Researcher: The target is a DUF2917 domain-containing protein from Geobacteraceae: MVDGDNFATVHIARPSGYSGCAVRMTIQLDNDDFYWLACGEHISFRVPADKQIIVSQTTSHVADHVEIDTDKGEEFFFENDCNGFACWLQEVKEARFTKLLNRCGPEIKIGY

The starting minibinder is: DYELFKLNSQKATAERIKSMLREANAAGDPEAFSDQTVREMLETLSKIRNYLVNSKKAKEPIYQEVLKVVNEALAELFKYIAAKAAKAAQ

The predicted pose of the binder on its target:
């Protein structure tokens, strides 16, 4: 739980597509399981500001991660996707993230 | 740890794609893969390559090892695409 106004916001979109939607995807924060992310979901959650945080994806055989340094009021946007060959978790610009939302359901705010 | 697992996974993926393409190219079968599969091969190899070349650790031996496999797979992919284009022009 983040306190007061000292937080950053993380958005993750797993857009629906042709392949890769059968892959079970776990999102982790600092190596702790946080959320089971389904195809077509857009989630957002708050994290403490002024910290280094590892955002990870895991499947049964593949892990990927991005390390972020959070500042108060900052927003981070991630694409989480799979195709027939691989899965990835990638930080993206807000403009690209907005386009991904055309293939996602409504935002799911976790814990706020 | 996570980085080593990520690099090993990327290498295995690139090796699998390279092997599939080498088989198709050796057989002279430019219709072995759908257009969607070819696009996904290119997308996957491109994303791996960009990760490797843009890393602060790009010069480390393991990064160069994976990059070599990725570049070999890309060479096979472009060979496959060229053969497919030549057949379509007949």
């Amino acid at each position: 739980m983040v306190d007061g106004d000292n937080f950053a916001t993380v958005h993750i979109a797993r857009p629906s597509g042709y392949s890769g939607c059968a892959v079970r995807m776990t999102i982790q924060l600092d190596n702790d399981d946080f959320y089971w992310l389904a195809c077509g979901e857009h989630i957002s959650f708050r994290v403490p500001a002024d910290k280094q945080i590892i955002v990870s994806q895991t499947t049964s055989h593949v892990a990927d991660h991005v390390e972020i340094d959070t500042d108060k009021g900052e927003e981070f946007f991630f694409e989480n996707d799979c195709n027939g060959f691989a899965c990835w978790l990638q930080e993206v610009k807000e403009a690209r993230f907005t386009k991904l939302l055309n293939r996602c359901g409504p935002e799911i705010k976790i814990g706020y | 740890d996570y980085e080593l697992f990520k690099l090993n996974s990327q290498k295995a993926t690139a090796e699998r794609i390279k092997s599939m393409l080498r088989e198709a190219n050796a057989a002279g079968d430019p219709e072995a893969f759908s257009d969607q599969t070819v696009r996904e091969m290119l997308e996957t190899l491109s994303k791996i390559r960009n990760y490797l070349v843009n890393s602060k650790k790009a010069k480390e031996p393991i990064y160069q090892e994976v990059l070599k496999v990725v570049n070999e797979a890309l060479a096979e992919l472009f060979k496959y695409i060229a053969a497919k284009a030549a057949k379509a022009a007949q």

Modeller: Every structure and effect here comes from a prediction and its interface score, with nothing measured in a lab.

Researcher: What comes of changing the binder's tyrosine 2 to asparagine? In helix 1, the tyrosine rests against target Asn31 and hydrogen-bonds to it.

Modeller: This variant scores above the start and becomes the template. Asn2 keeps that bond and meets target Ile54 and His65, while binder Ser9 gains hydrogen bonds to the target backbone at His61 and Ala63. The smaller side chain may let the helix settle closer.

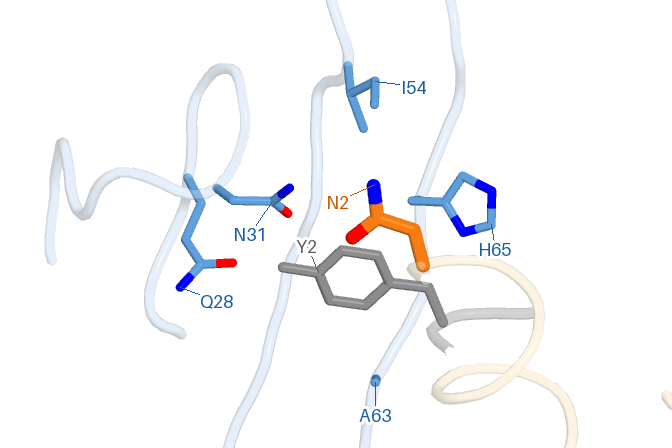
Tyrosine 2 (gray) to asparagine (orange), with target residues including Asn31, Ile54 and His65 in blue. Only one of the repeated predictions is pictured each time, with dashes for its possible hydrogen bonds; the text follows the consensus of the predictions, so the two can differ.

Researcher: And phenylalanine 5 to leucine with arginine 16 to glutamine? Phe5 lies against target Ala63, and Arg16 hydrogen-bonds to the backbone of target Phe85.

Modeller: The predicted effect is positive, so both edits join the template. Both new residues only graze those partners, and binder Lys47 gains a salt bridge to target Asp81. Neither edit can be credited alone.

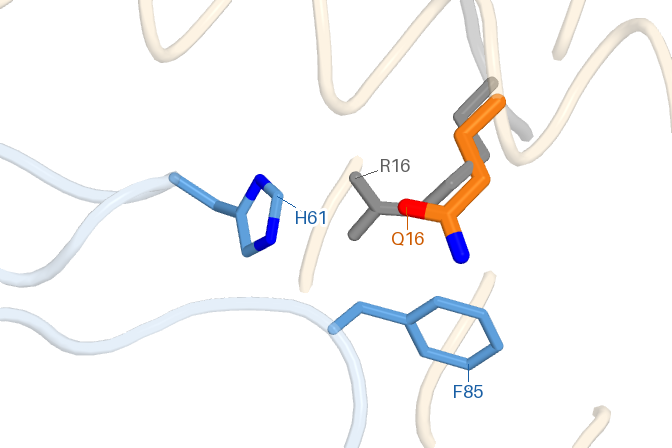
Arginine 16 to glutamine, near target His61 and Phe85.

Researcher: What about isoleucine 17 to valine with methionine 41 to glutamate? From different helices, both contact target Phe85.

Modeller: That ranks worse than the template. The binder docks differently, with both positions leaving Phe85 and Glu41 pairing with target Arg24. A charge probably suits the hydrophobic cradle around that ring poorly.

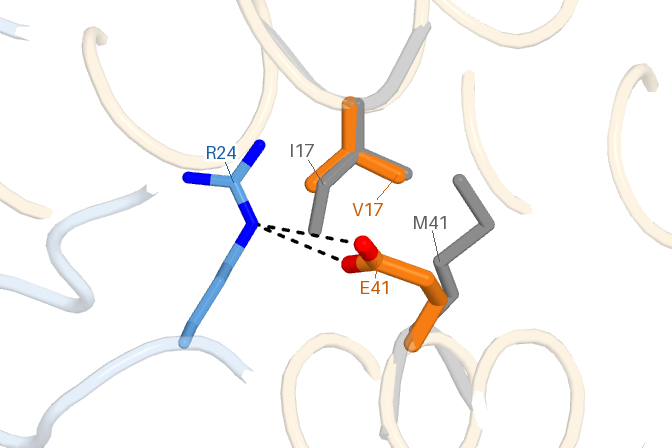
Methionine 41 to glutamate and isoleucine 17 to valine near target Arg24, with the old binder overlaid on the new pose.

Researcher: Asparagine 2 to histidine, with glutamine 36 to glutamate? Asn2 contacts target Asn31 and His65; Gln36, in helix 2, touches target Tyr18.

Modeller: The score is about level, and the template stays. His2 hydrogen-bonds to the backbone of target Asp30, perhaps replacing the Asn31 bond, while Glu36 has no consistent partner.

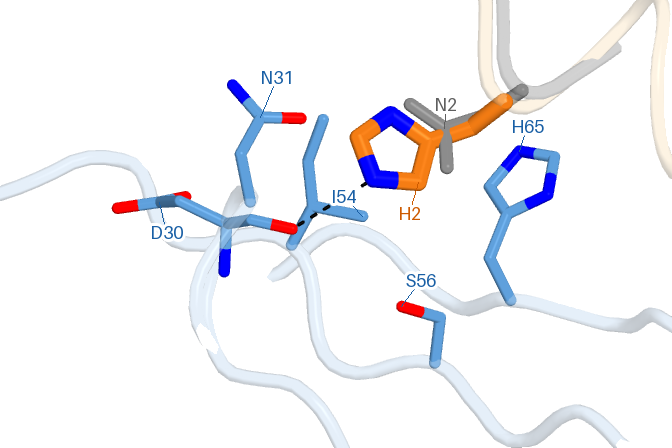
Asparagine 2 to histidine, near target Asp30, Asn31 and His65.

Researcher: Binder Gln16 only brushes target Phe85. How does glutamine 16 to tryptophan fare?

Modeller: It is inferior by the score. Trp16 lies against Phe85, but that added contact doesn't explain the drop.

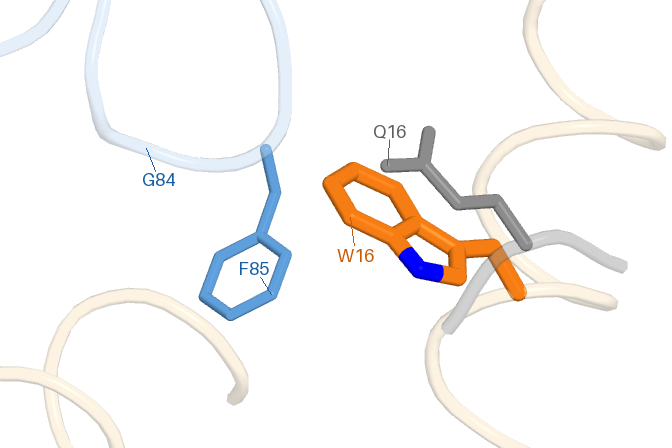
Glutamine 16 to tryptophan, beside target Gly84 and Phe85.

Researcher: Take lysine 6 to aspartate with glutamine 16 to phenylalanine. Lys6 forms a salt bridge with target Asp64 and touches His65; Gln16 grazes target Phe85.

Modeller: This is expected to be a far weaker binder. Phe16 meets Phe85 and Asp6 hydrogen-bonds to His65, but the salt bridge disappears. Repulsion from Asp64 is a plausible cause, though the edits aren't separated.

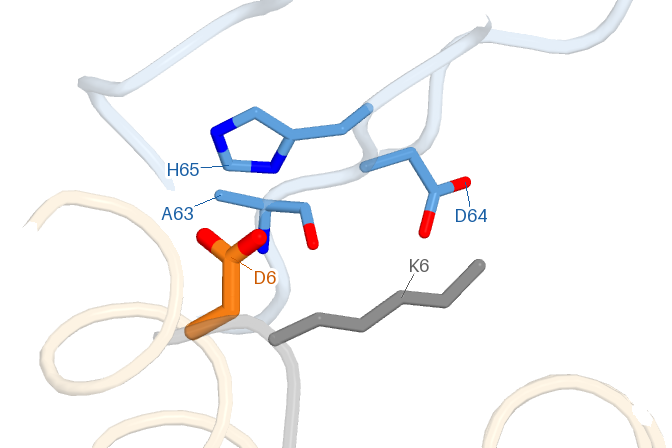
Lysine 6 to aspartate, near target Ala63, Asp64 and His65.

Researcher: In helix 2, glutamate 43 to lysine with lysine 47 to tyrosine? Glu43 hydrogen-bonds to target Asn83 near Asp81; Lys47 pairs with that aspartate and leans on target Trp88.

Modeller: The variant scores below the template. Both new residues touch Trp88, and Tyr47 hydrogen-bonds to target Asp64. Losing the Asp81 salt bridge may contribute, as may hydrogen bonds lost by binder Ser9 and Glu40.

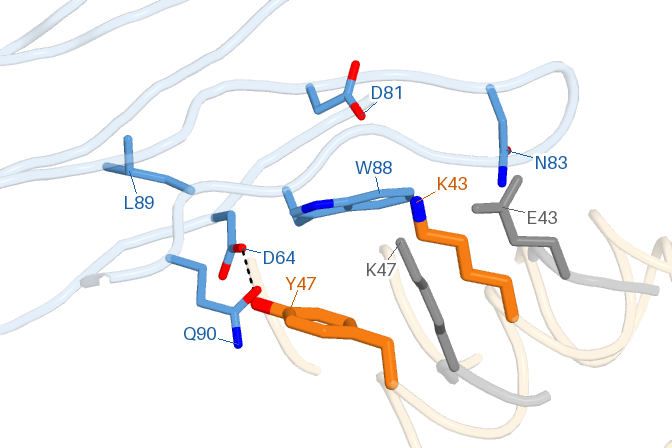
Lysine 47 to tyrosine and glutamate 43 to lysine, near target Asp64, Asp81 and Trp88.

Researcher: What of asparagine 2 to tyrosine with glutamine 16 to arginine, restoring two starting residues? Asn2 bonds to target Asn31, and Gln16 skims target Phe85.

Modeller: It ranks far worse. Tyr2 touches Asn31 without the hydrogen bond, Arg16 rests on Phe85, and binder Ser9 loses both bonds to the target backbone. That fits a large ring displacing helix 1, although Arg16 may share responsibility.

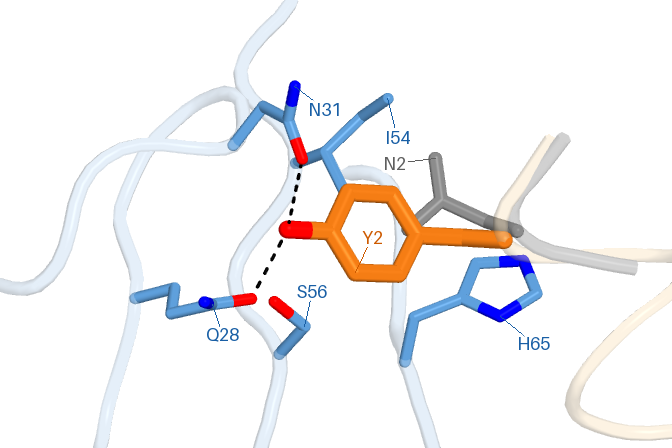
Asparagine 2 to tyrosine, near target Asn31 and His65.

Researcher: And asparagine 2 to phenylalanine alone, replacing the side chain that meets target Asn31 and His65?

Modeller: The predicted effect is strongly negative. Phe2 still touches His65, but its ring cannot make the Asn31 hydrogen bond, and binder Ser9 again loses both backbone partners. The site seems to prefer a compact polar residue.

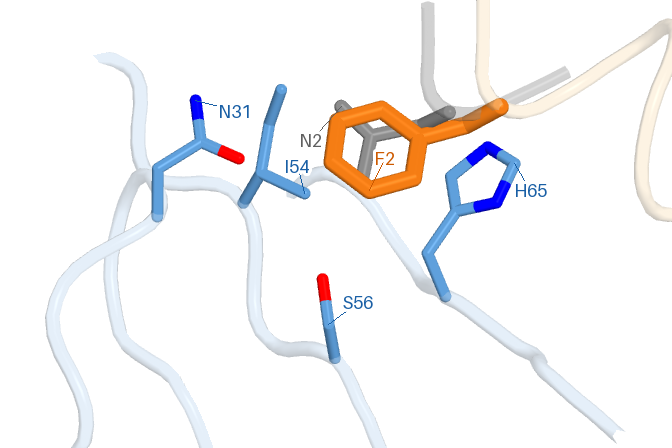
Asparagine 2 to phenylalanine, near target Asn31, Ile54 and His65.

Researcher: Binder Ile17 and Thr37 both sit against target Phe85. What about isoleucine 17 to leucine with threonine 37 to glutamate?

Modeller: A weaker binder is expected. Both still reach Phe85, but binder Thr13 and Met20 lose it. Either the altered shape or the added charge could disturb the cradle.

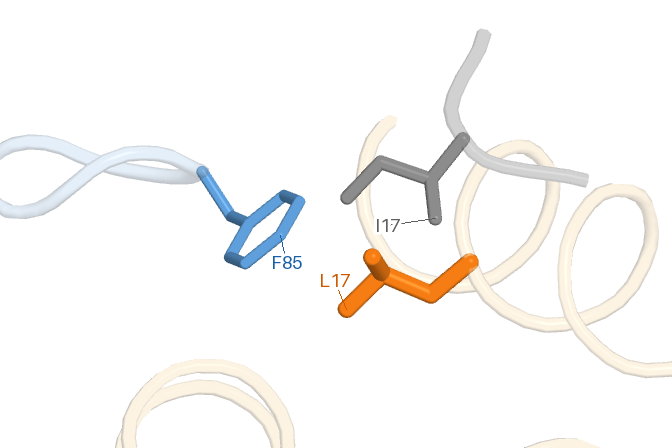
Isoleucine 17 to leucine, beside target Phe85.

Researcher: Glutamate 3 to glutamine with isoleucine 17 to valine? Glu3 hardly reaches target His65, while Ile17 contacts target Phe85.

Modeller: Together they score below the template. Their own contacts persist, but binder Glu40 loses its bond to target Ser19, and binder Thr44 leaves target Trp88. Either edit could be responsible.

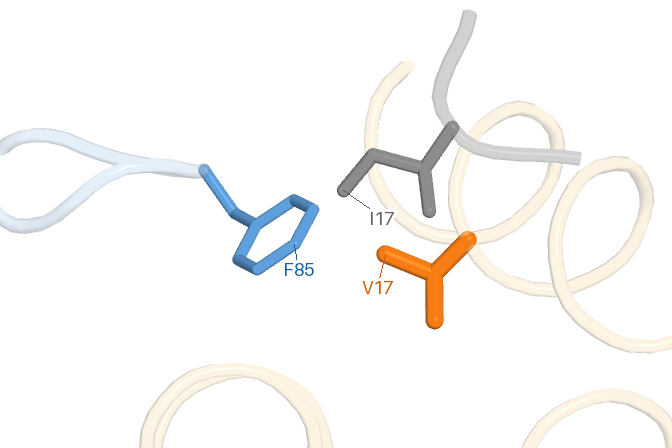
Isoleucine 17 to valine, beside target Phe85.

Researcher: Consider threonine 44 to serine with lysine 47 to methionine. Thr44 bonds to target Asn83 and touches Phe85 and Trp88; Lys47 contacts target Asp81 and Trp88.

Modeller: This is far inferior by the score. Ser44 keeps the hydrogen bond but loses both rings, and Met47 touches target Trp88 and Gln90 without a salt bridge. The missing methyl group and charge may both matter.

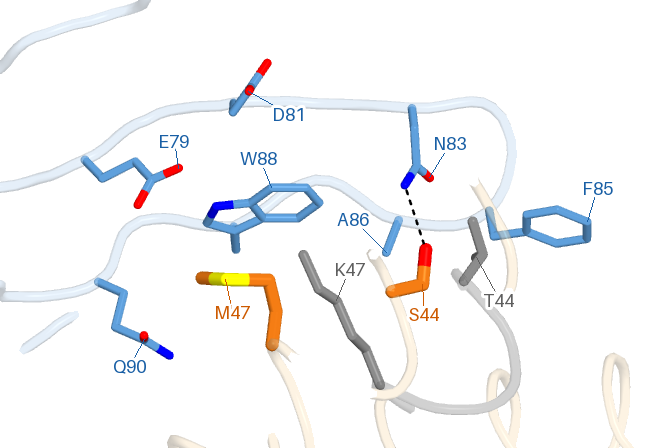
Threonine 44 to serine and lysine 47 to methionine, near target Asp81, Asn83, Phe85 and Trp88.

Researcher: What does glutamate 3 to glutamine do alone, at its glancing contact with target His65?

Modeller: It ranks worse, so Val17 need not explain the drop when the two come together. Gln3 still grazes His65. Binder Lys47 loses its salt bridge, but so it does in the histidine 2 variant at no apparent cost, leaving the cause unclear.

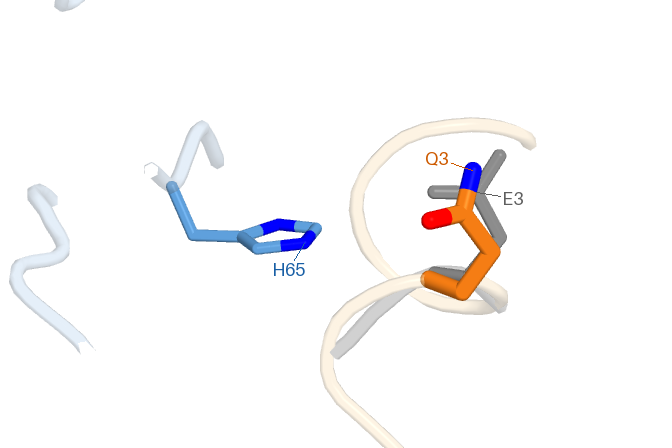
Glutamate 3 to glutamine, beside target His65.

Researcher: How about lysine 6 to arginine with lysine 47 to arginine? The lysines pair with target Asp64 and Asp81, respectively.

Modeller: The variant is expected to be a stronger binder and becomes the template. Both salt bridges remain, Arg6 hydrogen-bonds to the backbone and side chain of target His65, and Arg47 bonds to target Gln90. Arginine's extra hydrogen-bond donors probably help, at one site or both.

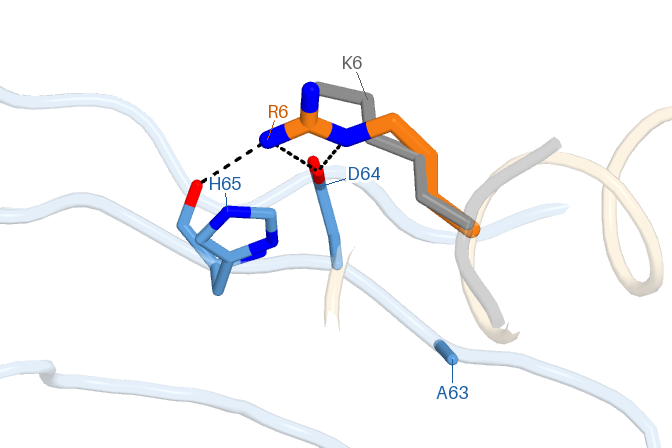
Lysine 6 to arginine, near target Asp64 and His65.

Researcher: And glutamate 3 to tyrosine, where the binder just brushes target His65?

Modeller: That scores far below the template. Tyr3 lies against His65 and bonds to target Glu67, while binder Arg6 loses its bond to the histidine side chain. The ring may compete with Arg6.

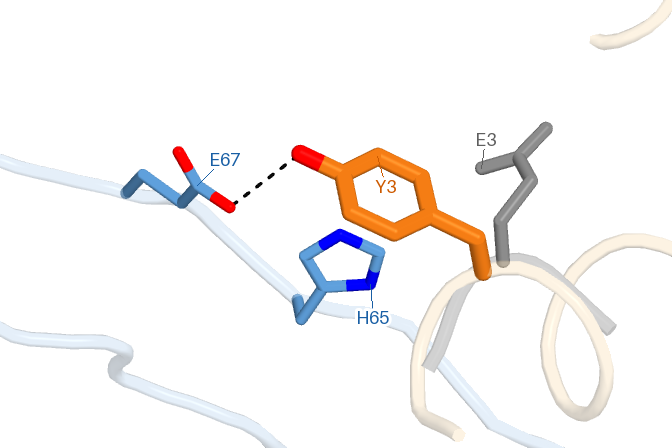
Glutamate 3 to tyrosine, near target His65 and Glu67.

Researcher: Glutamine 16 to tyrosine, at the light contact with target Phe85?

Modeller: It ranks about the same and isn't kept. Tyr16 rests on Phe85, so again more contact here brings no predicted gain.

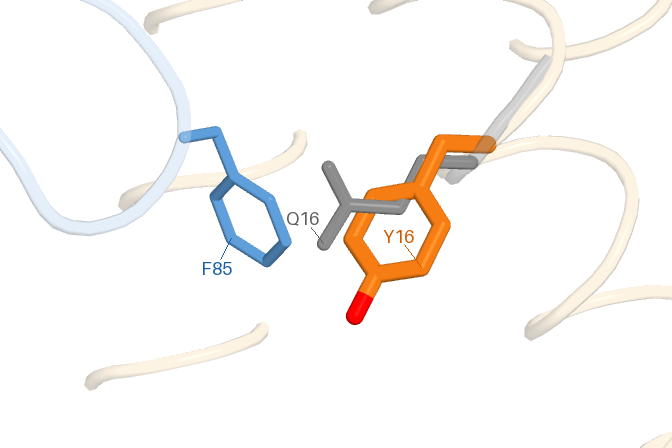
Glutamine 16 to tyrosine, beside target Phe85.

Researcher: What about glutamate 43 to glutamine? Glu43 bonds to target Asn83, close to the like charge of target Asp81.

Modeller: The predicted effect is roughly neutral, and the template stays. Gln43 keeps the bond without the charge, suggesting that the repulsion costs little.

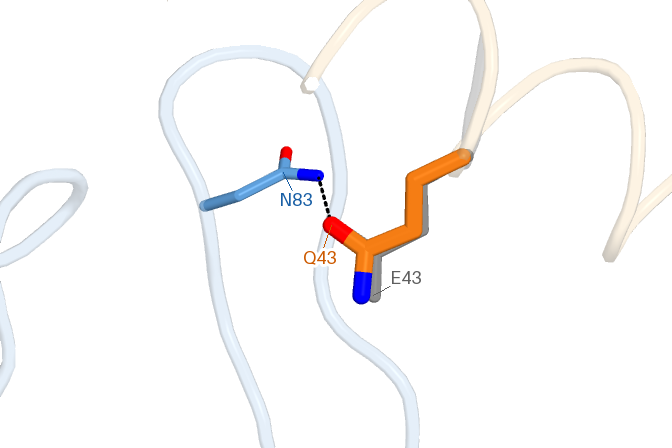
Glutamate 43 to glutamine, beside target Asn83.

Researcher: Which design ranks best overall?

Modeller: The template carrying Asn2, Leu5, Arg6, Gln16 and Arg47, which scores far above the start: DNELLRLNSQKATAEQIKSMLREANAAGDPEAFSDQTVREMLETLSRIRNYLVNSKKAKEPIYQEVLKVVNEALAELFKYIAAKAAKAAQ

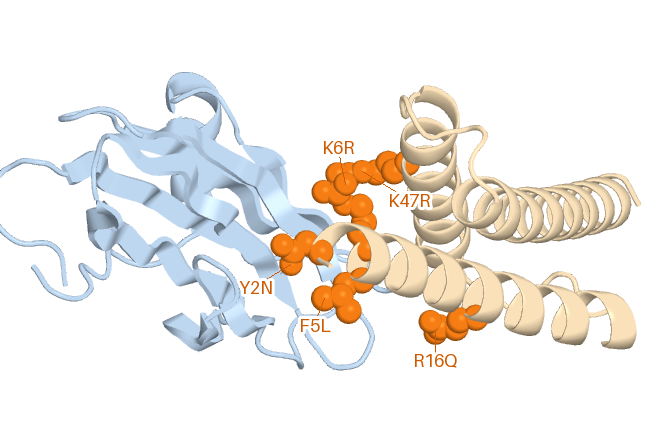
The final complex, with the target pale blue, the binder pale orange and side chains differing from the start as orange spheres.

Researcher: What does this target want from a binder?

Modeller: The predictions favor a largely hydrophobic cradle for the target's loop residue Phe85, formed by binder Thr13, Ile17, Met20, Thr37, Met41 and Thr44, with Glu40 alongside. They favor arginines at binder positions 6 and 47 facing target Asp64 and Asp81, and hydrogen-bonding residues at 43 and 44 for target Asn83. A compact polar residue suits position 2, with binder Ser9 reaching the target backbone.

They argue for keeping binder Glu3, and against phenylalanine or tyrosine at 2 and tryptophan at 16. Less certainly, because those edits come in pairs, they discourage adding acids to the cradle or removing the positive charge at 6 or 47.